# Redesigning a minibinder against LptC

The target is the LPS export ABC transporter periplasmic protein LptC from Neisseriales.

Target sequence: MIKLLRSHRLFPVLLIGLTALLTVWLDQISRWDSHRRELDPDKPEYVAENLVATRYDKQGMLMDKLIATRMWQYPGKPDAYFENPDLYQYQQGALQYHVTGETGRYNNKSQQAYFDKKVVLIKPADSKQPETRLVSSAMFVDTGKRFASSKAPSVIYQGNSVANSIGFSYQESLGLLNLYSKTKIVYVK

Starting binder: EKEVDADYAQIKNGNLQFAVLLEDGKAILYFQGEEVIADIIKKDDKKVILKYEDKTFTYLFFSEN

Here is the predicted structure of the unmutated complex.
């Protein structure tokens, strides 16, 4: 008789269960309209407060975490809406970047997020580049492509350098920052 | 430190790669700490082609994501 439980075998089962629960939770929010035959399309179908949502990969490593004071979704619409969204993105257990805004919208299938009002994206320093901070009133973030952009006036901080521009794009995986129109850079190498 | 005005700039890994300032049919190109005034041969929403003396420079805009 095995007196010791094989914890490594129970860990995969518990992990699969946790992942399934998170997936079902998110999927159930998006599918509730199929059970609400006379819903008002101008009123939210679900509302959640003090949201904390996490997503894990097949190996059980944290992929992303979203914190918000309020979340809501309309009948038949794929996007979720957030109040005070706070999004953390990880790769191999390490934080890649962190984004905050006053309001936001996220599509889980496309992995695309839109942040509005007082938007700040922070990429921690690593061996190749200094800490990067992107500040704007509106920002698009593609979590699947590790890409961020804005068409709004923005301020970008990298180390001791500061740039102002109207519009930017940032490919985090390449460390590539493009600055568009009316760009002013105070560059310190 | 260096101050750079531009209509387009590219920074890679915290290092300024280049910057282009377009003015009335000519361009101020900043590259590796050098500044030149170039003629604009072609400009559209995807690229700009510059000429300085007998040399031609092509820069690609990132117009939309």
């Amino acid at each position: 008789m095995i007196k010791l439980l094989r914890s490594h075998r129970l860990f995969p089962v518990l992990l699969i269960g946790l992942t399934a629960l998170l997936t079902v939770w998110l999927d159930q929010i998006s599918r509730w309209d199929s059970h609400r035959r006379e819903l008002d399309p101008d009123k939210p179908e679900y509302v959640a407060e003090n949201l904390v949502a996490t997503r894990y990969d097949k190996q059980g490593m944290l992929m992303d975490k979203l914190i918000a004071t309020r979340m809501w979704q309309y009948p038949g619409k794929p996007d979720a809406y957030f109040e005070n969204p706070d999004l953390y993105q990880y790769q191999q257990g390490a934080l890649q970047y962190h984004v905050t805004g006053e309001t936001g919208r996220y599509n889980n299938k496309s992995q695309q997020a839109y942040f509005d009002k007082k938007v700040v994206l922070i990429k921690p320093a690593d061996s190749k580049q200094p800490e990067t901070r992107l500040v704007s009133s509106a920002m698009f973030v593609d979590t699947g492509k590790r890409f961020a952009s804005s068409k709004a006036p923005s301020v970008i901080y990298q180390g001791n350098s500061v740039a102002n521009s109207i519009g930017f794009s940032y490919q985090e995986s390449l460390g590539l920052l493009n600055l568009y129109s009316k760009t002013k850079i105070v560059y310190v190498k | 430190e260096k101050e750079v005005d531009a209509d387009y700039a590219q920074i890679k890994n915290g290092n300024l790669q280049f910057a282009v300032l377009l003015e009335d049919g000519k361009a101020i190109l900043y590259f590796q700490g050098e500044e030149v005034i170039a003629d604009i041969i072609k400009k559209d929403d995807k690229k700009v082609i510059l000429k300085y003396e007998d040399k031609t420079f092509t820069y690609l805009f990132f117009s939309e994501n």

All structures and binding changes described here are computed predictions, unconfirmed by measurement.

## 1. K42->Y

Binder K42, in strand 4, has no lasting contact with the target. For K42->Y, predicted binding is steady, so the starting design remains the current lead. The tyrosine also stays clear of the target, which probably explains the indifference, although binder F62 loses touch with target F147.

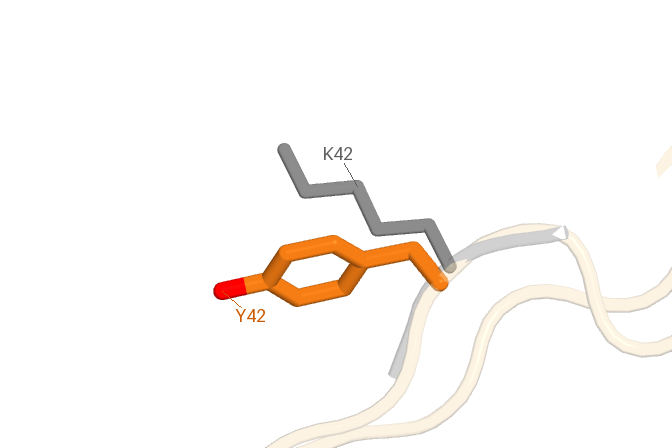
K42->Y, with no target residue near enough to draw; close-ups show old side chains in gray, new ones in orange and target residues in blue. Each close-up shows one of several predicted models, with close polar atoms joined by dashes; some don't hold up in repeat predictions, and the text doesn't count them.

## 2. I11->S and N65->Q

Binder I11, in strand 1, rests against target L177 and hydrogen-bonds to it backbone to backbone. The binder's terminal N65 grazes target F140 and F147. Together the substitutions are predicted to be roughly neutral, and neither is kept. S11 retains the L177 contacts and adds a hydrogen bond to target Q158, while Q65 brushes target K151. Binder Y8 lets go of target N178 and Y180, so gains and losses may cancel.

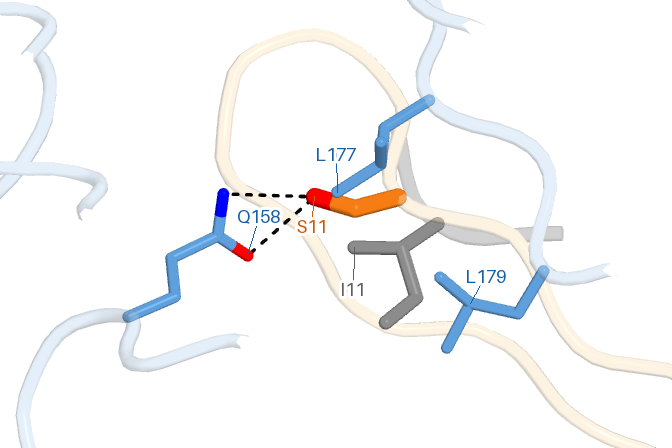
I11->S with target Q158, L177 and L179.

## 3. A9->P and L16->M

Binder A9, in strand 1, meets target L179 through side-chain contact and backbone pairing. Binder L16, in strand 2, lies against target Y187 and hydrogen-bonds to it through the backbone. The pair is a large predicted loss for binding and is discarded. No reliable bound structure emerges. Proline lacks the amide hydrogen used in strand pairing, making it a plausible cause, but its effect cannot be separated from the methionine's.

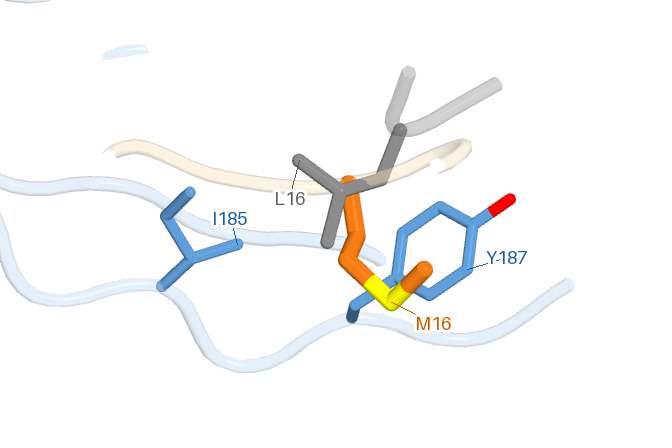
L16->M, laid onto the earlier design's pose, with target I185 and Y187.

## 4. L16->Y

This candidate changes only binder L16, the neighbor of target Y187. Modelled binding is greatly reduced, and leucine stays. Y16 contacts target S161 and I185 instead of Y187. Binder Y8 loses target N178, and the salt bridge to target K184 passes from binder D5 to E3. The bulky ring may be shifting how the proteins fit together.

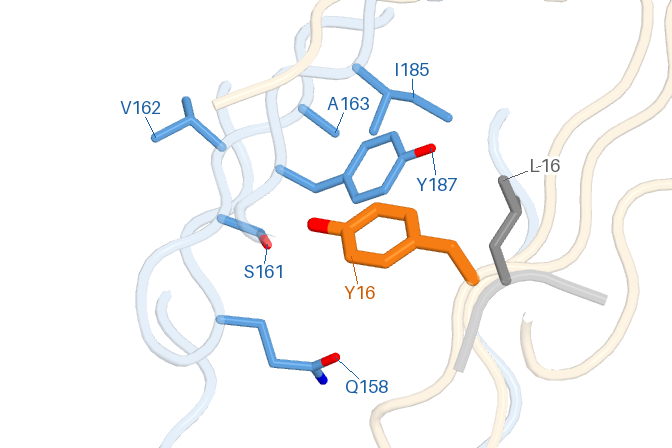
L16->Y with target Q158, S161, I185 and Y187.

## 5. L60->N

Binder L60, in strand 6, makes no consistent target contact. Introducing L60->N raises predicted affinity, and this candidate becomes the current lead. N60 only skims target Y180, while binder F62 trades target F147 for S150 and K151. The benefit may be indirect, with the small polar residue letting the binder's tail settle differently.

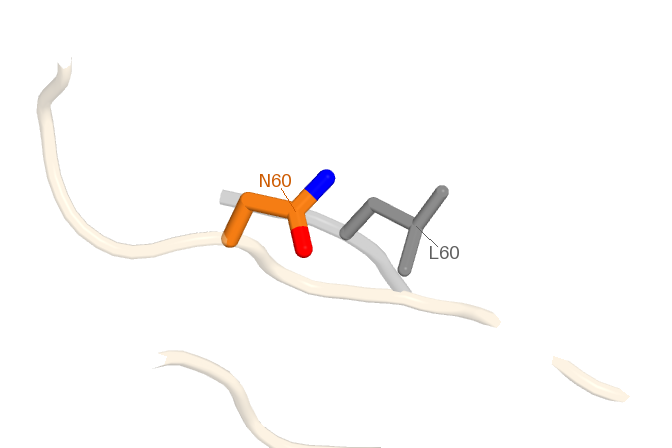
L60->N, with the old binder laid onto the new pose and no target residue near enough to draw.

## 6. N60->M

Binder N60 sits just within reach of target Y180. For N60->M, predicted binding is lower, so asparagine is retained. Methionine makes the same faint contact, leaving the difference unexplained. Since both leucine and methionine trail asparagine, the position may prefer a polar side chain to a hydrophobic one.

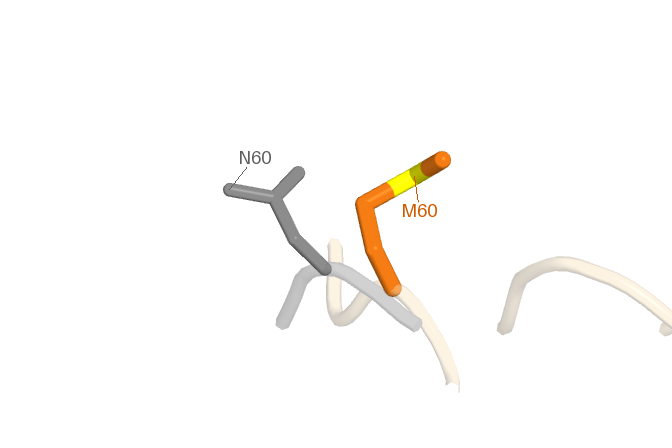
N60->M, with no target residue near enough to draw.

## 7. A9->K and N13->D

Binder A9 pairs with target L179. Binder N13, in the loop after strand 1, touches target K128 and shares a backbone hydrogen bond with target G175. Relative to the current lead, the combination is predicted to be highly detrimental and is dropped. The complex cannot be modelled with confidence. A long lysine could crowd alanine's place, or aspartate's charge could unsettle the loop.

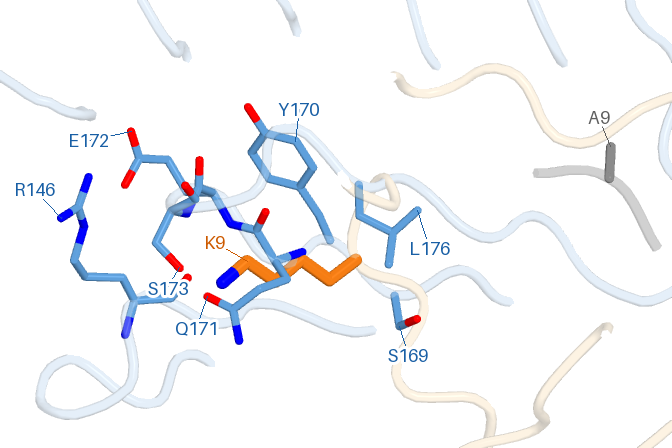
A9->K, laid onto the earlier design's pose, with target residues including S169, Y170, Q171 and L176.

## 8. K2->F

Binder K2, at the start of strand 1, forms a backbone hydrogen bond with target Y187. K2->F is a predicted loss for binding, so lysine stays. F2 keeps the bond and leans on Y187, but binder E1, A6 and F62 lose packing with target V186, T183 and S150, respectively. Those losses may outweigh the aromatic contact and other nearby gains.

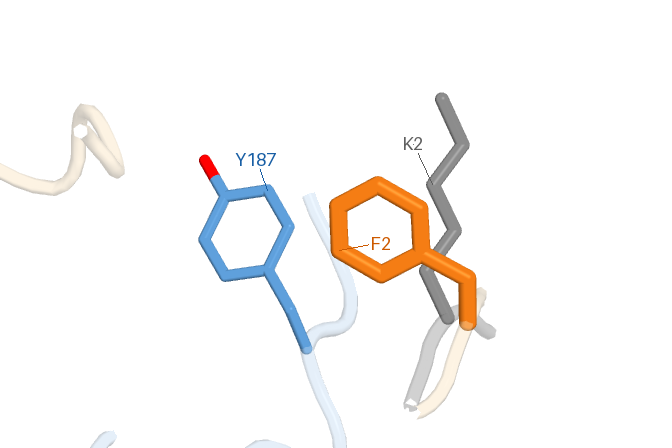
K2->F with target Y187.

## 9. I28->A and F62->P

Binder I28, in strand 3, has no regular target partner. Binder F62, in the tail, spreads across target S149, S150, K151, G167 and Y180. Computed binding improves, and the candidate becomes the current lead with both substitutions, alongside N60.

A28 remains out of contact, and P62 touches only Y180. Binder K2 gains packing with target Y187 and K189, and binder E3 with target V186, while binder A6 loses packing with target T183 and binder Y8 releases target N178. Proline might stiffen the tail, or alanine might alter the binder's internal packing; neither is tested alone.

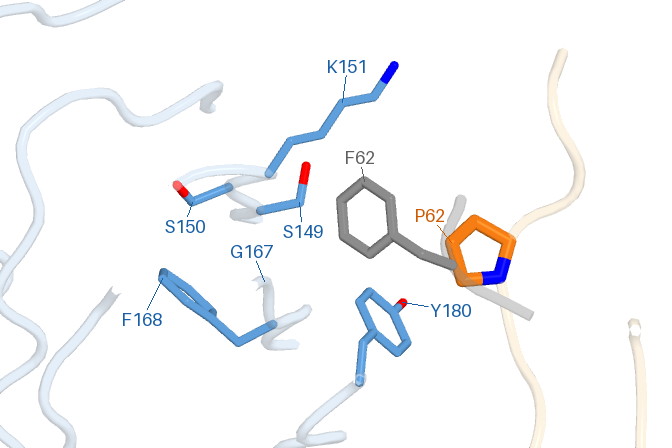
F62->P with target S149, S150, K151, G167, F168 and Y180.

## 10. E35->Y

Binder E35, in strand 4, lightly touches target Y187. Introducing E35->Y sharply lowers predicted affinity, so glutamate is kept. Y35 finds no stable target contact, and binder K2 and V4 both lose their packing with Y187. The new ring may disturb the residues gathered around that target tyrosine.

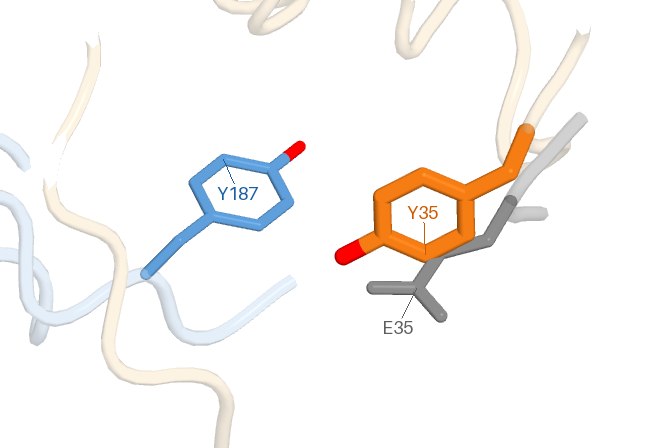
E35->Y with target Y187.

## 11. D5->T and A6->R

In binder strand 1, D5 forms a salt bridge with target K184, and A6 pairs with the backbone of target T183. For the two substitutions, predicted binding is much lower, and neither is adopted. No dependable binding arrangement is found. Removing a negative charge and adding a bulky positive one near K184 could be unfavorable, though the individual effects are unknown.

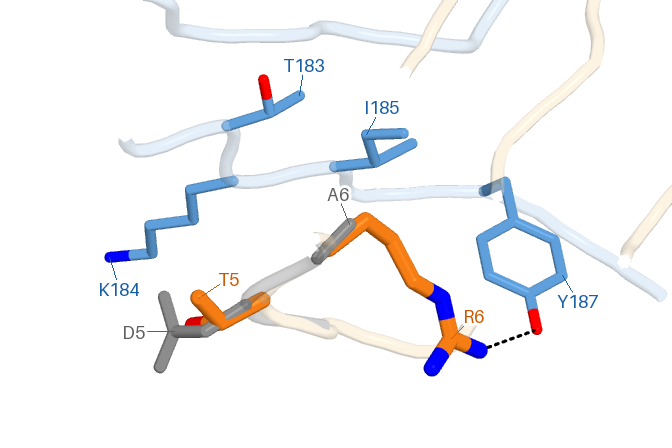
D5->T and A6->R with target T183, K184, I185 and Y187.

## 12. I11->F

Binder I11 now nestles against target Q158 and L177, with its backbone bonded to L177. I11->F is expected to be about neutral for binding, and the current lead stands. F11 preserves these contacts and also reaches target I156 and S161. Serine is tolerated here too, suggesting that backbone pairing matters more than side-chain size.

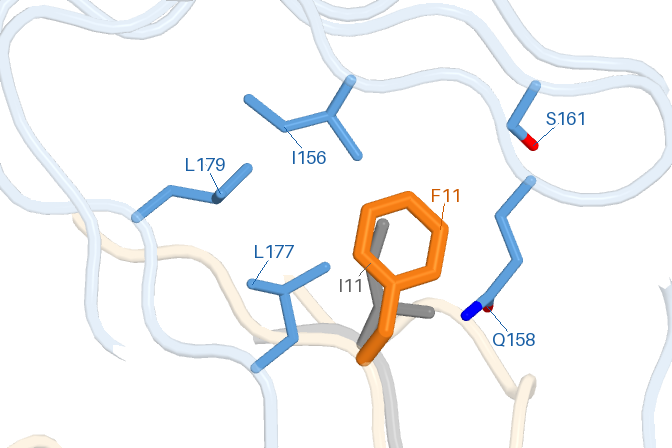
I11->F with target I156, Q158, S161, L177 and L179.

## 13. N13->L and G14->N

Binder N13 touches target Q129 and bonds to the backbone of target G175. The backbone of binder G14, in the same loop, hydrogen-bonds to target Q129 and Q158. The pair is a major predicted loss for binding and is set aside. The modelling yields no trustworthy complex. Asparagine and glycine both suit tight turns, so either replacement might distort this one.

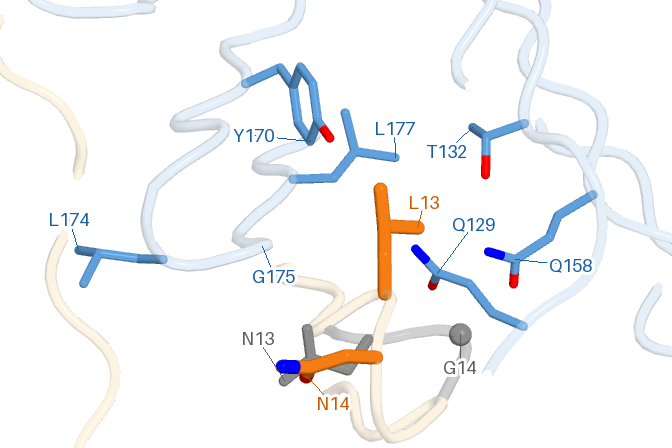
N13->L and G14->N with target residues including Q129, Q158, L174 and G175.

## 14. E3->Q

Binder E3, in strand 1, lies against target K184 and V186. With E3->Q, modelled binding is comparable to the current lead's, and the substitution is not kept. Q3 holds only V186. The lost charge may matter little because binder D5 already supplies a salt bridge to K184.

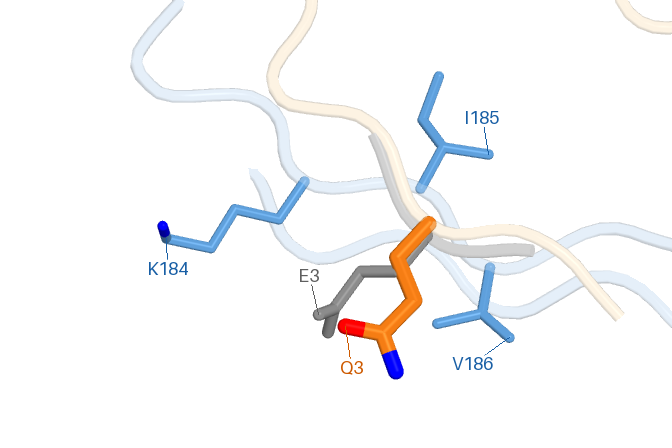
E3->Q with target K184, I185 and V186.

## 15. F18->M and Y30->T

Binder F18, in strand 2, contacts target I185 and Y187, and binder Y30, in strand 3, also meets Y187. Introducing both substitutions lowers predicted affinity, so the aromatic residues stay. M18 keeps only Y187, T30 loses steady contact, and binder V4 also parts from Y187. Thinner hydrophobic cover is a likely reason, though neither change is isolated.

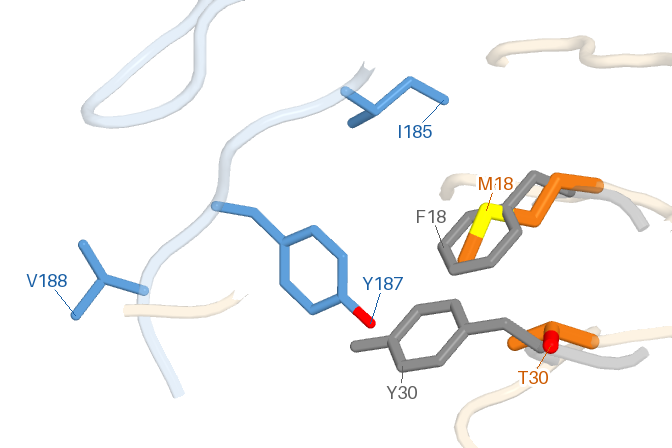
F18->M and Y30->T with target I185, Y187 and V188.

## 16. Q10->F and P62->E

Binder Q10, in strand 1, rests on target L176 and hydrogen-bonds to target N178. Binder P62 sits against target Y180. For this candidate, predicted binding is lower, and both changes are dropped. F10 keeps L176, but its ring cannot supply the N178 bond. E62 adds a hydrogen bond to Y180, while binder F61 loses that tyrosine and binder L16 loses target Y187. The new polar contacts apparently do not make up for these losses.

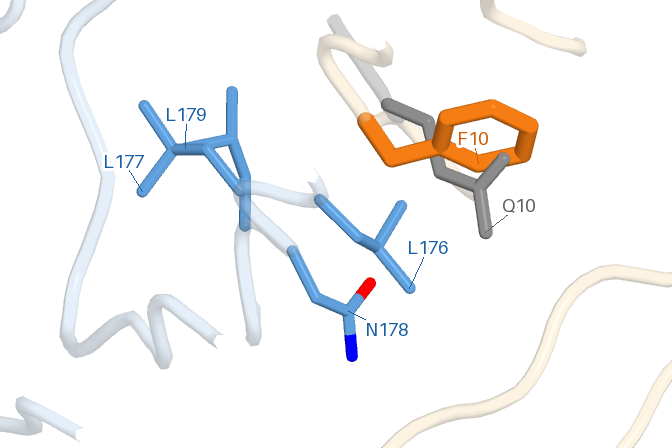
Q10->F with target L176, L177, N178 and L179.

## 17. A6->M and A9->G

Binder A6 and A9 pair with the backbones of target T183 and L179, and A9 also fits against L179. The substitutions are predicted to be strongly detrimental, leaving the current lead unchanged. Both backbone bonds survive and M6 reaches target T183 and I185, but G9 loses its L179 packing. Binder V4 and F61 also lose target Y187 and Y180, respectively. Glycine's flexibility, methionine's bulk or both may spoil the fit.

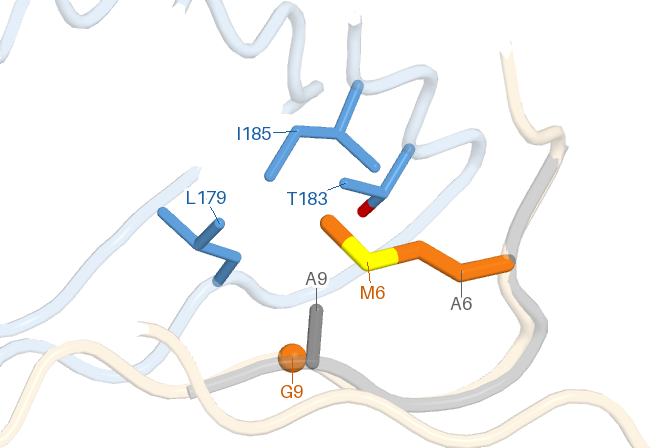
A6->M and A9->G with target L179, T183 and I185.

## The resulting design

The best design is candidate 9, carrying I28->A, L60->N and F62->P. Its interface is confidently modelled, and its predicted binding is far better than the starting binder's.

Final binder: EKEVDADYAQIKNGNLQFAVLLEDGKAALYFQGEEVIADIIKKDDKKVILKYEDKTFTYNFPSEN

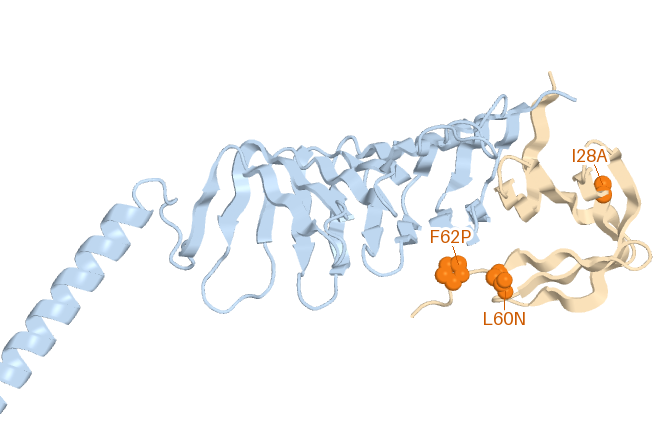
The final complex, with the target pale blue, the binder pale orange and side chains that differ from the start shown as orange spheres.

## What this target wants

The predictions favor strand pairing as the foundation: binder positions 2, 4, 6, 9, 11 and 13 bond to the backbones of target Y187, I185, T183, L179, L177 and G175. They favor keeping small alanines at binder positions 6 and 9 and the N13–G14 turn, although these are only ever changed in paired substitutions.

Around target I185 and Y187, the models prefer the hydrophobic cluster of binder V4, L16, F18 and Y30. The favored polar partners are binder D5 for target K184 and binder Q10 for target N178. Near target Y180, they prefer polar N60 in the binder's tail, followed by F61 and P62, the last adopted together with A28.

Binder positions 3, 11 and 42 appear tolerant. The predictions argue against adding aromatic rings at binder positions 2, 16 and 35, or long hydrophobic side chains at 60. Extra contact at the substituted residue is not enough: it can come with lost contacts elsewhere and weaker predicted binding.